# Substitutions in a nanobody against a thioredoxin domain-containing protein

The site on this thioredoxin domain-containing protein from Andropogoneae is rich in aspartate and glutamate, with leucine, proline and lysine among them. Carboxylates give up their water reluctantly, so a binder that covers this surface has to balance burial against charge and hydrogen bonding.

Target sequence: MGCCGSSAVDDEEHLDYSSGRVTIIPDLKCWEQKLEEANELGQTVVVKFSATWCGPCRNAAPLYAELSLKHSDLVFFSIDVDELPELVTQFDVRATPTFIFMRDMKEIDKLVGGNQEELQKKFDPYCQ

Starting nanobody (VHH) sequence: EVQLVESGGGLVQAGGSLRLSCVASGITIENIPMAWYRQPPGNERDWVATISRRFTYYADSVKGRFTVSRDNAKNTLYLQMNSLEPEDTATYYCWDKDNKIWGQGTLVTVSS

Here is the predicted structure of the unmutated complex.
């Protein structure tokens, strides 16, 4: 079984990414493969760390899916913090949702929390 | 049938070292993610370390002190634990992340 390659509704989390291009990363094998693929193409990766018990994570999901369609030059992942403690520790994720921006296999930016205006500003071409 | 059997636990003084082993049968562990968890007395299982095909990962509490590795010829996962502290006292389990199979556990007790 290879990595999931398309957006899906997560049965346990009730996160609906079906309107977008969000890739759900279920395990380390998928993470390592998909990140390597993005790095080989020189793409910036956005990672949303979420949990099934997290209301703000569900509230942010439609905007995240929308952003994935709008920014086709970026790669969008979703990770369940309870399934991948390895990555939670690697990126020092202490709250959900947390959005990690990556390039060249390295974190380049981080947004903590589900504030949709702040999330949208991260993709604004005019950065202040 | 897939089985994971841990060994190497015991009583050790603070500052000491132990190496835990997890022998796998029924699967080949060479390229699959394998992990160590621990369950302190009266607490839930906490993630300790993972080895994947490409990388090793460590919880902050053990980073620099513990090393996860595997010997593919022996189909065995190892956890080298150095500079042990009383807070490391726990039952240690190996975990096959893909097949979702736990070992039976090996007890480590670190005396002050």
């Amino acid at each position: 079984m290879g990595c999931c390659g398309s957006s899906a509704v997560d049965d346990e989390e009730h996160l609906d990414y079906s309107s977008g291009r969000v890739t759900i990363i279920p395990d380390l094998k998928c993470w390592e493969q998909k990140l390597e693929e993005a790095n080989e193409l020189g793409q910036t990766v956005v990672v949303k760390f979420s949990a099934t018990w997290c209301g703000p994570c569900r509230n942010a999901a439609p905007l995240y899916a929308e952003l994935s369609l709008k920014h086709s030059d970026l790669v969008f992942f979703s990770i369940d913090v309870d399934e991948l403690p390895e990555l939670v520790t690697q990126f020092d994720v202490r709250a959900t949702p947390t959005f990690i921006f990556m390039r060249d296999m390295k974190e380049i930016d981080k947004l903590v929390g589900g504030n949709q205006e702040e999330l949208q500003k991260k993709f604004d071409p005019y950065c202040q | 049938e897939v089985q994971l059997v841990e060994s190497g636990g015991g009583l050790v003084q603070a500052g000491g070292s132990l190496r835990l082993s997890c022998v796998a049968s029924g699967i080949t562990i060479e390229n699959i993610p394998m992990a160590w968890y621990r369950q302190p007395p009266g607490n839930e299982r906490d993630w300790v370390a993972t080895i994947s095909r490409r990388f090793t990962y460590y919880a902050d509490s053990v980073k620099g002190r513990f090393t996860v590795s595997r010997d593919n010829a022996k189909n065995t996962l190892y956890l080298q634990m150095n500079s042990l502290e009383p807070e490391d006292t726990a039952t240690y389990y190996c975990w096959d992340k893909d097949n979702k199979i736990w070992g039976q556990g090996t007890l480590v007790t670190v005396s002050s």

All structures and effects on binding are a structure prediction model's estimates, presumably reasonable but never measured. Numbering runs sequentially along each chain and follows no antibody scheme.

At the start, the binder's framework Trp47 lies against target Pro85, Glu86 and Thr89. Its CDR2 loop meets target Leu28, Glu32, Glu36 and Glu86, while CDR3 sits near target Asp27 and Glu86. Each round applies substitutions to the running best nanobody and is compared with it.

## Round 1: M34I and K97R

Met34 in CDR1 has no stable contact, and Lys97 in CDR3 forms a salt bridge with target Glu86. The variant comes out ahead in the prediction and becomes the running best.

Arg97 instead pairs with and rests against target Glu83, and hydrogen-bonds to the backbone of target Pro26 and Glu83. Ile34 stays off the interface, though binder Pro33 now meets target Leu28. Arginine's broad, donor-rich tip plausibly helps, but Ile34 may contribute by shaping CDR1.

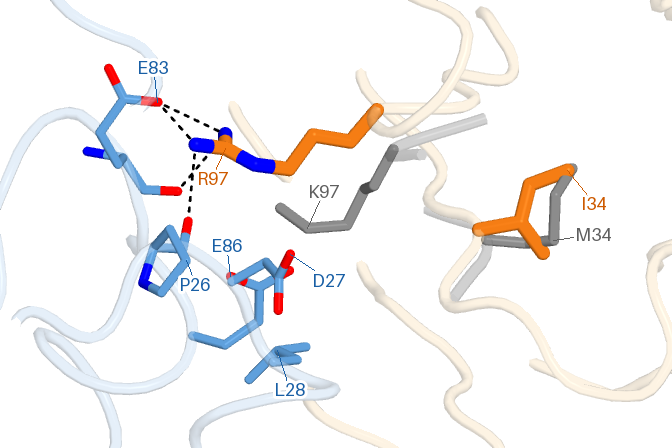
K97R and M34I with target Pro26, Glu83 and Glu86, showing old side chains in gray, new ones in orange and target residues in blue. The close-ups each come from a single predicted structure, whose polar contacts are dashed; the discussion ignores those that don't recur across predictions.

## Round 2: F55I and Y58I

In CDR2, Phe55 rests on target Glu32 and Tyr58 grazes target Thr89. The modelled interaction gets weaker, and both substitutions are dropped.

The isoleucines keep the same partners, so the contacts do not explain the decline.

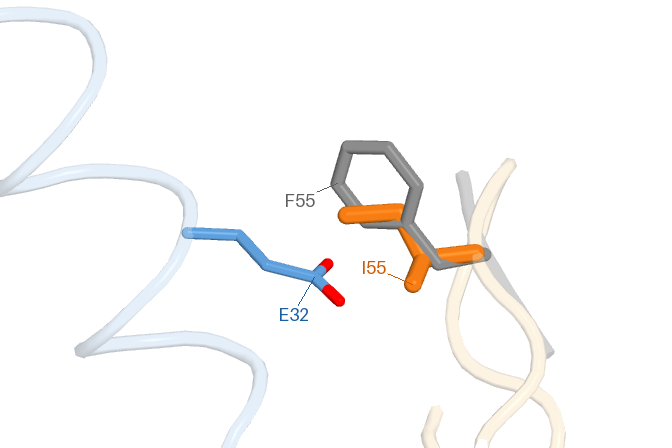
F55I beside target Glu32.

## Round 3: P33G, R54K, F55L and R97A

Pro33 touches target Leu28, Arg54 in CDR2 pairs with target Glu36, Phe55 covers target Glu32, and Arg97 holds target Pro26 and Glu83. This combination is inferior by the score and is set aside.

Lys54 preserves the salt bridge, but Gly33 and Ala97 lose contact and Leu55 only skims Glu32. The smaller side chains probably surrender both packing and polar bonds.

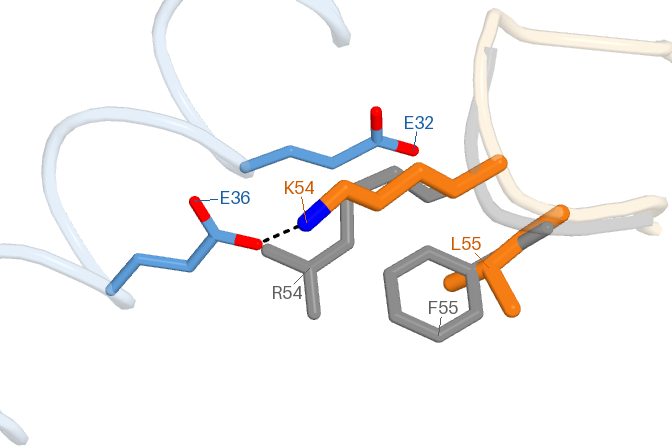
R54K and F55L with target Glu32 and Glu36.

## Round 4: P33Y, R54S, F55M and Y57F

Besides Pro33, Arg54 and Phe55, with their contacts to target Leu28, Glu36 and Glu32, this round changes CDR2's Tyr57. Its ring lies on target Leu28 and Glu86, and it hydrogen-bonds to target Glu32. By the model, the variant is less likely to bind, so the running best stands.

Tyr33 reaches target Leu28 and Lys29 and bonds to Glu32. However, Ser54 loses the salt bridge, Met55 makes only glancing contact, and Phe57 keeps the packing without the hydrogen bond. The CDR2 losses seem to outweigh the CDR1 gain.

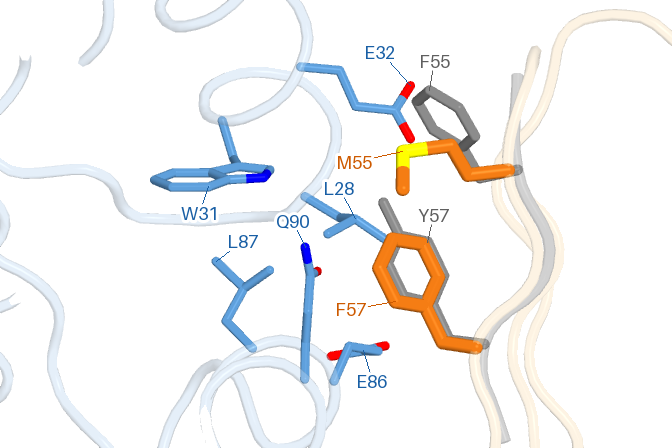
Y57F and F55M with target Leu28, Glu32, Glu86 and Gln90.

## Round 5: S52R and R53G

In CDR2, Ser52 hydrogen-bonds to target Glu32, which Arg53 only brushes. The pair falls far behind in the prediction and is discarded.

The model finds no reliable binding pose. Despite its complementary charge, arginine may be too large for the serine's place, and glycine may loosen the loop.

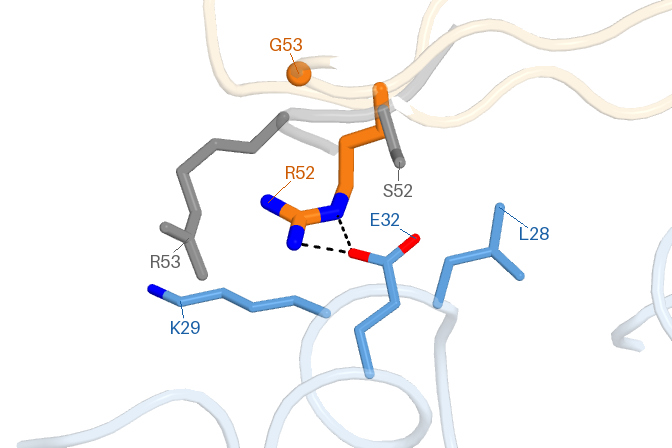
S52R and R53G near target Leu28, Lys29 and Glu32.

## Round 6: I32N and D98E

Ile32 in CDR1 makes no lasting contact, while Asp98 in CDR3 sits near the like charge of target Asp27. The modelled interaction gets stronger, and both substitutions are carried forward.

Glu98 forms a salt bridge with target Lys29. Asn32 lightly touches that lysine, and binder Asn31 gains a backbone hydrogen bond to it. The longer acid apparently trades repulsion for attraction, although the CDR1 change may share the credit.

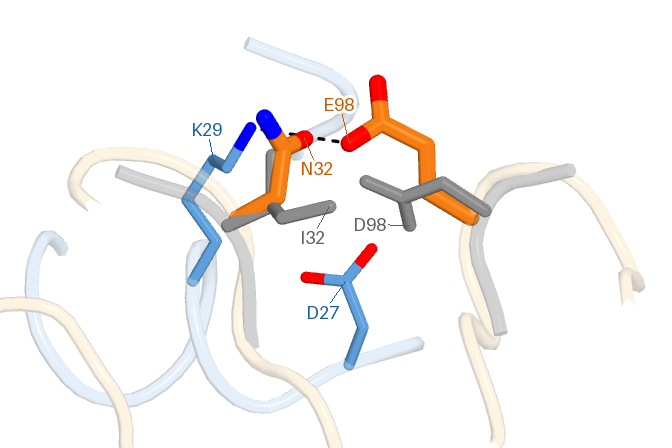
D98E and I32N with target Asp27 and Lys29.

## Round 7: T28I and E98R

Thr28 in CDR1 lies off the interface, and Glu98 pairs with target Lys29. The variant is much less likely to bind, by the model, and is not kept.

Its placement is uncertain. Reversing the charge forfeits the Lys29 salt bridge, but Ile28 could also disturb CDR1, so neither substitution can be blamed alone.

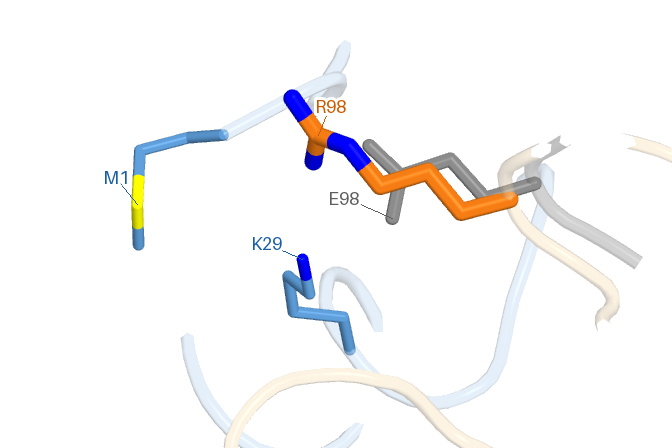
E98R, overlaid on the earlier pose, with target Met1 and Lys29.

## Round 8: N31S, A35L, R53T and R54S

In CDR1, Asn31 has a backbone hydrogen bond with target Lys29, and Ala35 grazes target Glu86. Arg53 brushes target Glu32, and Arg54 pairs with target Glu36. The result is far inferior by the score, leaving the running best unchanged.

No dependable complex emerges. Removing both arginines strips positive charge from a loop facing glutamates, and Leu35 may crowd its surroundings.

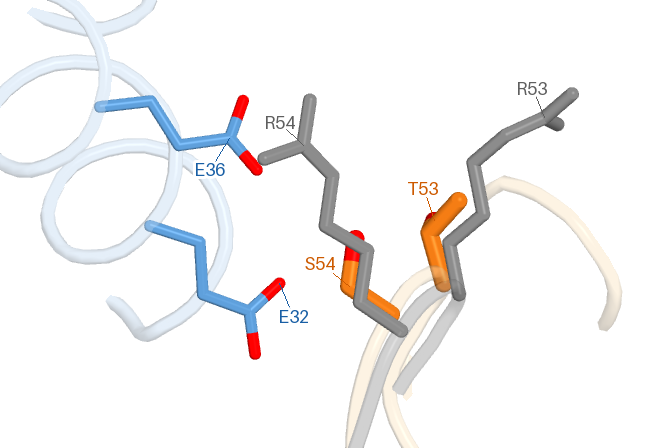
R54S and R53T beside target Glu32 and Glu36.

## Round 9: T50R and F55N

Thr50 in CDR2 nestles against target Leu28 and Glu86, hydrogen-bonding to the latter, while Phe55 covers target Glu32. The modelled interaction gets much weaker, and the pair is rejected.

The model cannot settle on a pose. Arginine probably overfills the threonine's space, while asparagine offers less packing surface than a ring.

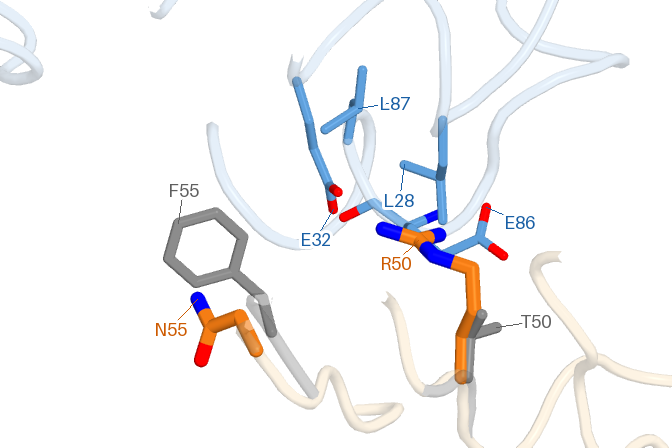
T50R and F55N, overlaid on the earlier pose, with target Leu28, Glu32 and Glu86.

## Round 10: S52G, R54Q, Y57F and E98T

Ser52 and Tyr57 hydrogen-bond to target Glu32, while Arg54 and Glu98 form salt bridges with target Glu36 and Lys29, respectively. This set comes out far behind in the prediction and is dropped.

No convincing pose remains. Phe57 was compatible with a pose in round 4, so the combined removal of hydroxyls and charges is the likelier cause.

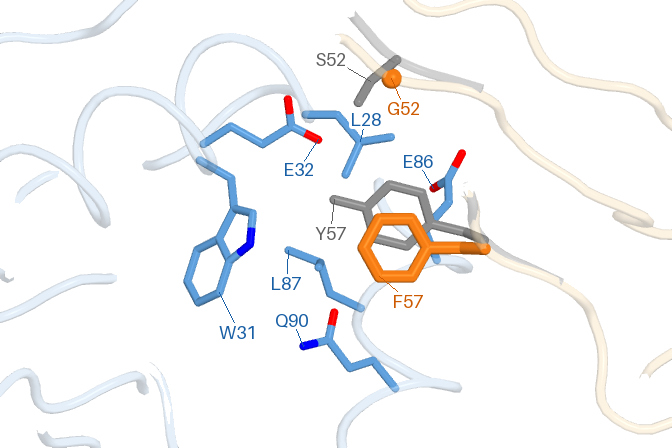
Y57F and S52G, overlaid on the earlier pose, with target Leu28, Glu32 and Glu86.

## Round 11: R54Y and Y57T

Arg54 pairs with target Glu36, and Tyr57 spans target Leu28, Glu32 and Glu86. By the model, binding becomes far less likely, so neither substitution stays.

The nanobody has no well-defined position. Threonine retains a hydroxyl but probably lacks tyrosine's reach, and Tyr54 may add to the problem.

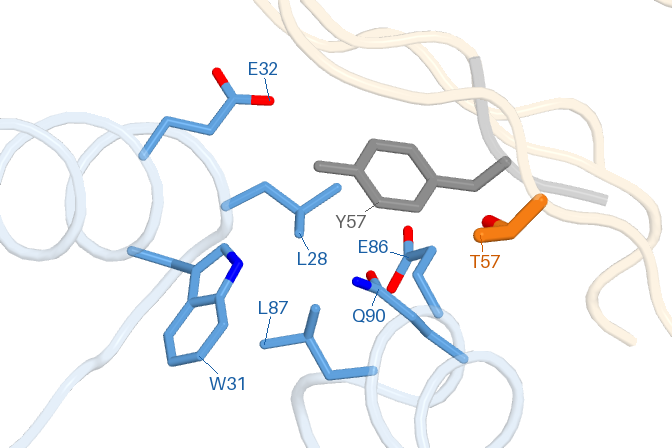
Y57T with target Leu28, Glu32 and Glu86.

## Round 12: Y57S and R97G

Tyr57 contacts target Leu28, Glu32 and Glu86, while Arg97 grips target Glu83 and the Pro26 backbone. The score rates the variant far inferior, and the running best holds.

The predicted arrangement is unreliable, presumably because shrinking both residues removes support from CDR2 and CDR3 together.

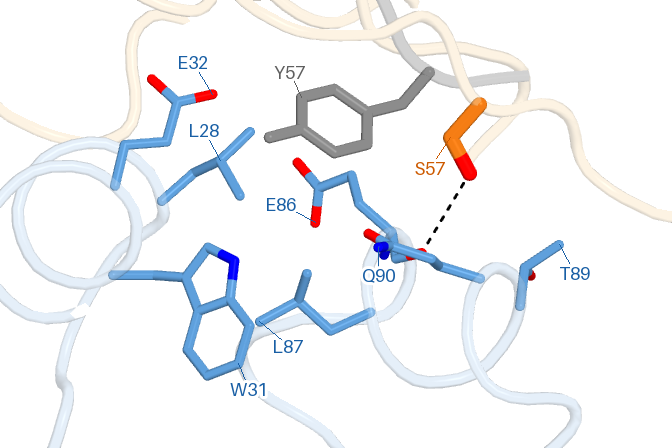
Y57S with target Leu28, Glu32 and Glu86.

## Round 13: I29V, N31I, R54V and R97K

Ile29 in CDR1 has no regular partner. Asn31 bonds to target Lys29, Arg54 to target Glu36, and Arg97 to target Pro26 and Glu83. The variant comes out behind in the prediction and is not adopted.

Val29 remains off the interface, Ile31 loses the backbone bond, and Val54 trades the salt bridge for packing on target Glu32. Lys97 holds Glu83 but misses Pro26, and binder Thr50 loses contact with target Leu28. These small losses probably add up.

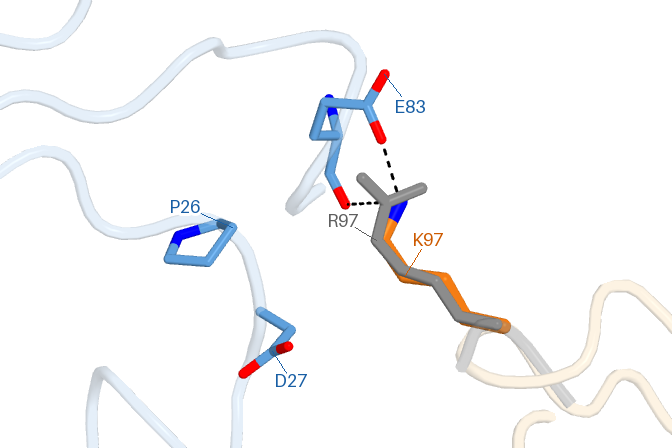
R97K with target Pro26, Asp27 and Glu83.

## Round 14: N32L, P33M, Y57N and R97S

Asn32 grazes target Lys29, and Pro33 rests on target Leu28 and Lys29. Tyr57 spans target Leu28, Glu32 and Glu86, and Arg97 holds target Pro26 and Glu83. The modelled interaction weakens sharply, and the set is discarded.

No trustworthy pose is found. With contacts altered in every CDR, the cause cannot be localized.

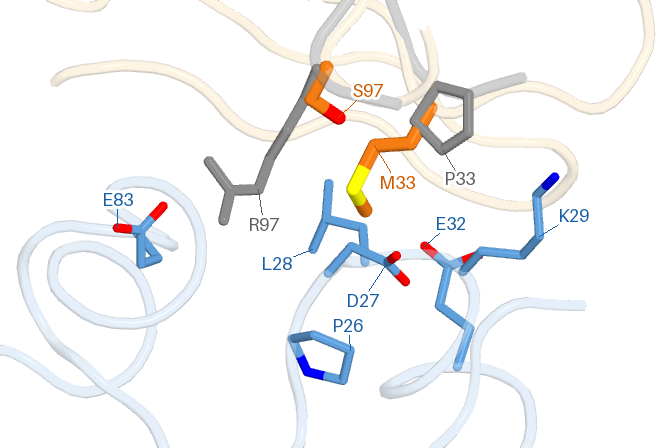
P33M and R97S, overlaid on the earlier pose, with target Leu28, Lys29 and Glu83.

## Round 15: Y57N and Y58Q

Tyr57 lies across target Leu28 and Glu86 and bonds to target Glu32, whereas Tyr58 only skims target Thr89. Far inferior by the score, this pair is also set aside.

The model cannot place it with confidence. Since a pose survived the replacement of Tyr58 in round 2, losing the ring at 57 is the likelier cause.

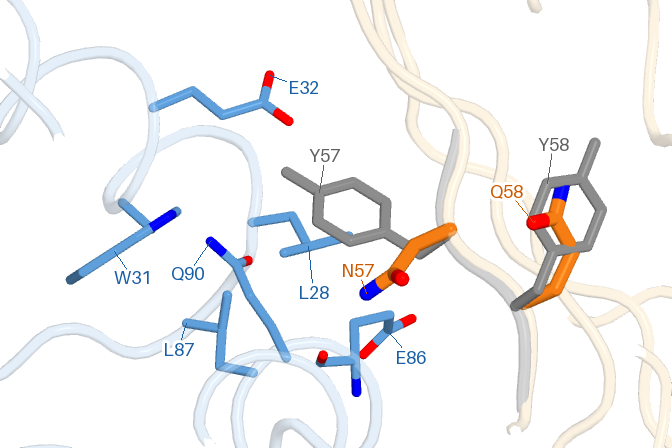
Y57N and Y58Q, overlaid on the earlier pose, with target Leu28, Glu32 and Glu86.

## Round 16: I29V, N31D, R54L and E98R

Ile29 lies off the interface, Asn31 and Glu98 both engage target Lys29, and Arg54 pairs with target Glu36. The variant is more likely to bind, by the model, and becomes the running best.

Leu54 lies against target Glu32 and Glu36, with a backbone hydrogen bond to Glu32, while binder Arg53 takes over the Glu36 salt bridge. Arg98 pairs with target Asp27 and rests on Lys29 despite their like charges. Asp31 only grazes Lys29, binder Asn32 now hydrogen-bonds to it, and Val29 makes no steady contact.

The rearrangement seems to add packing while replacing the lost salt bridges. E98R also appeared in round 7 with the opposite outcome, so its value likely depends on the accompanying substitutions.

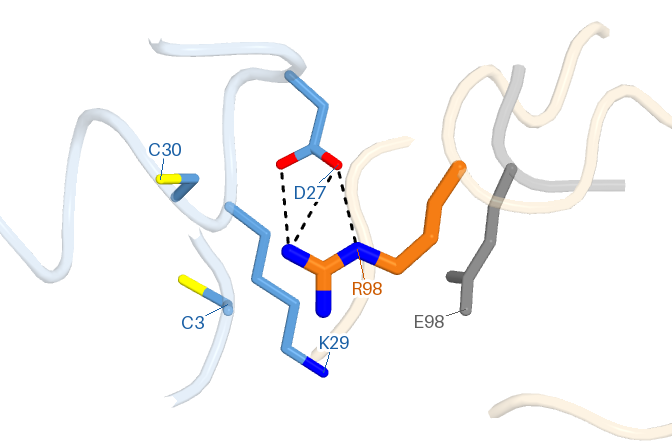
E98R with target Asp27 and Lys29.

## Round 17: L54V and Y57H

Leu54 covers target Glu32 and Glu36, and Tyr57 spans target Leu28, Glu32 and Glu86. The prediction puts the variant far behind, so both original residues stay.

No pose is well supported. Val54 allowed one in round 13, albeit among different neighbors, which suggests that histidine is too short or polar to replace Tyr57.

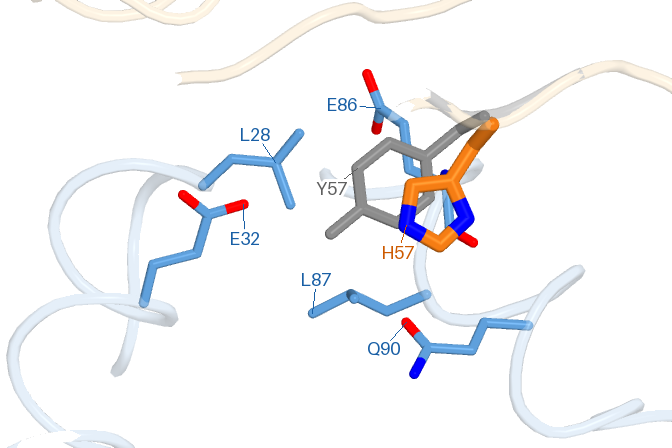
Y57H, overlaid on the earlier pose, with target Leu28, Glu32 and Glu86.

## Round 18: D31M and R53G

Asp31 lightly touches target Lys29, and Arg53 forms the salt bridge with target Glu36. The modelled interaction becomes much weaker, and the pair is dropped.

The binding geometry is unresolved. Glycine removes Glu36's charged partner and may relax CDR2, although Met31 could contribute.

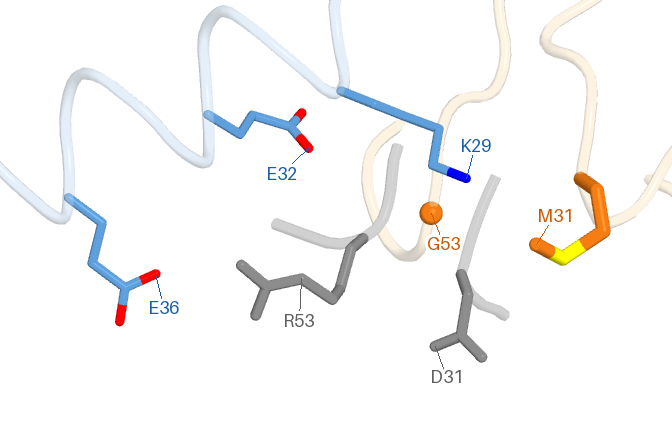
R53G and D31M with target Lys29, Glu32 and Glu36.

## The final design

The round 16 design is the best overall, with a confidently modelled interface, and is far superior to the start by the score. Its net substitutions are I29V, N31D, I32N, M34I, R54L, K97R and D98R.

Final sequence: EVQLVESGGGLVQAGGSLRLSCVASGITVEDNPIAWYRQPPGNERDWVATISRLFTYYADSVKGRFTVSRDNAKNTLYLQMNSLEPEDTATYYCWDRRNKIWGQGTLVTVSS

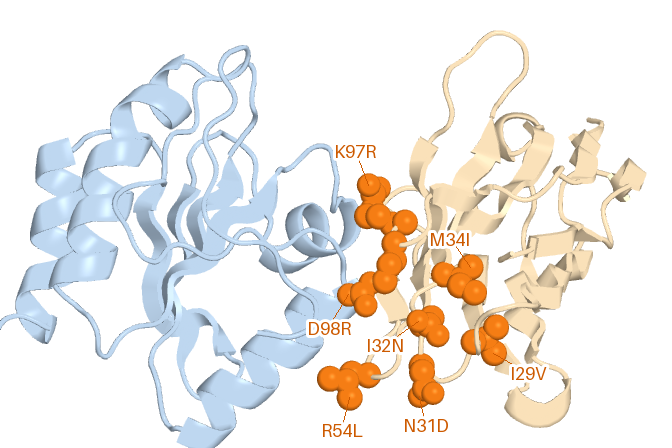
The whole final complex, with the target pale blue, the binder pale orange and side chains that differ from the start as orange spheres.

## What this target wants from a binder

The predictions favor tyrosine at binder position 57, covering target Leu28 and Glu86 while bonding to Glu32. Every variant replacing it fares worse, though always alongside other substitutions. Small hydroxyl residues at 50 and 52 suit target Glu86 and Glu32, respectively. Pro33, Leu54 and Phe55 supply packing, as does Trp47, which is never varied.

Around this core, the model prefers arginines at 53, 97 and 98, facing target Glu36, Glu83 and Asp27. Target Lys29 accepts a hydrogen bond partner such as binder Asn32. Positions 54 and 98 depend on context, since leading designs carry arginine or leucine at the first and glutamate or arginine at the second.

The predictions argue against bulky residues at 50 and 52, glycine at 53, loss of the ring at 55 or 57, and short side chains at 97. On this acidic surface, positive charge appears to help only where it has room and a partner within reach.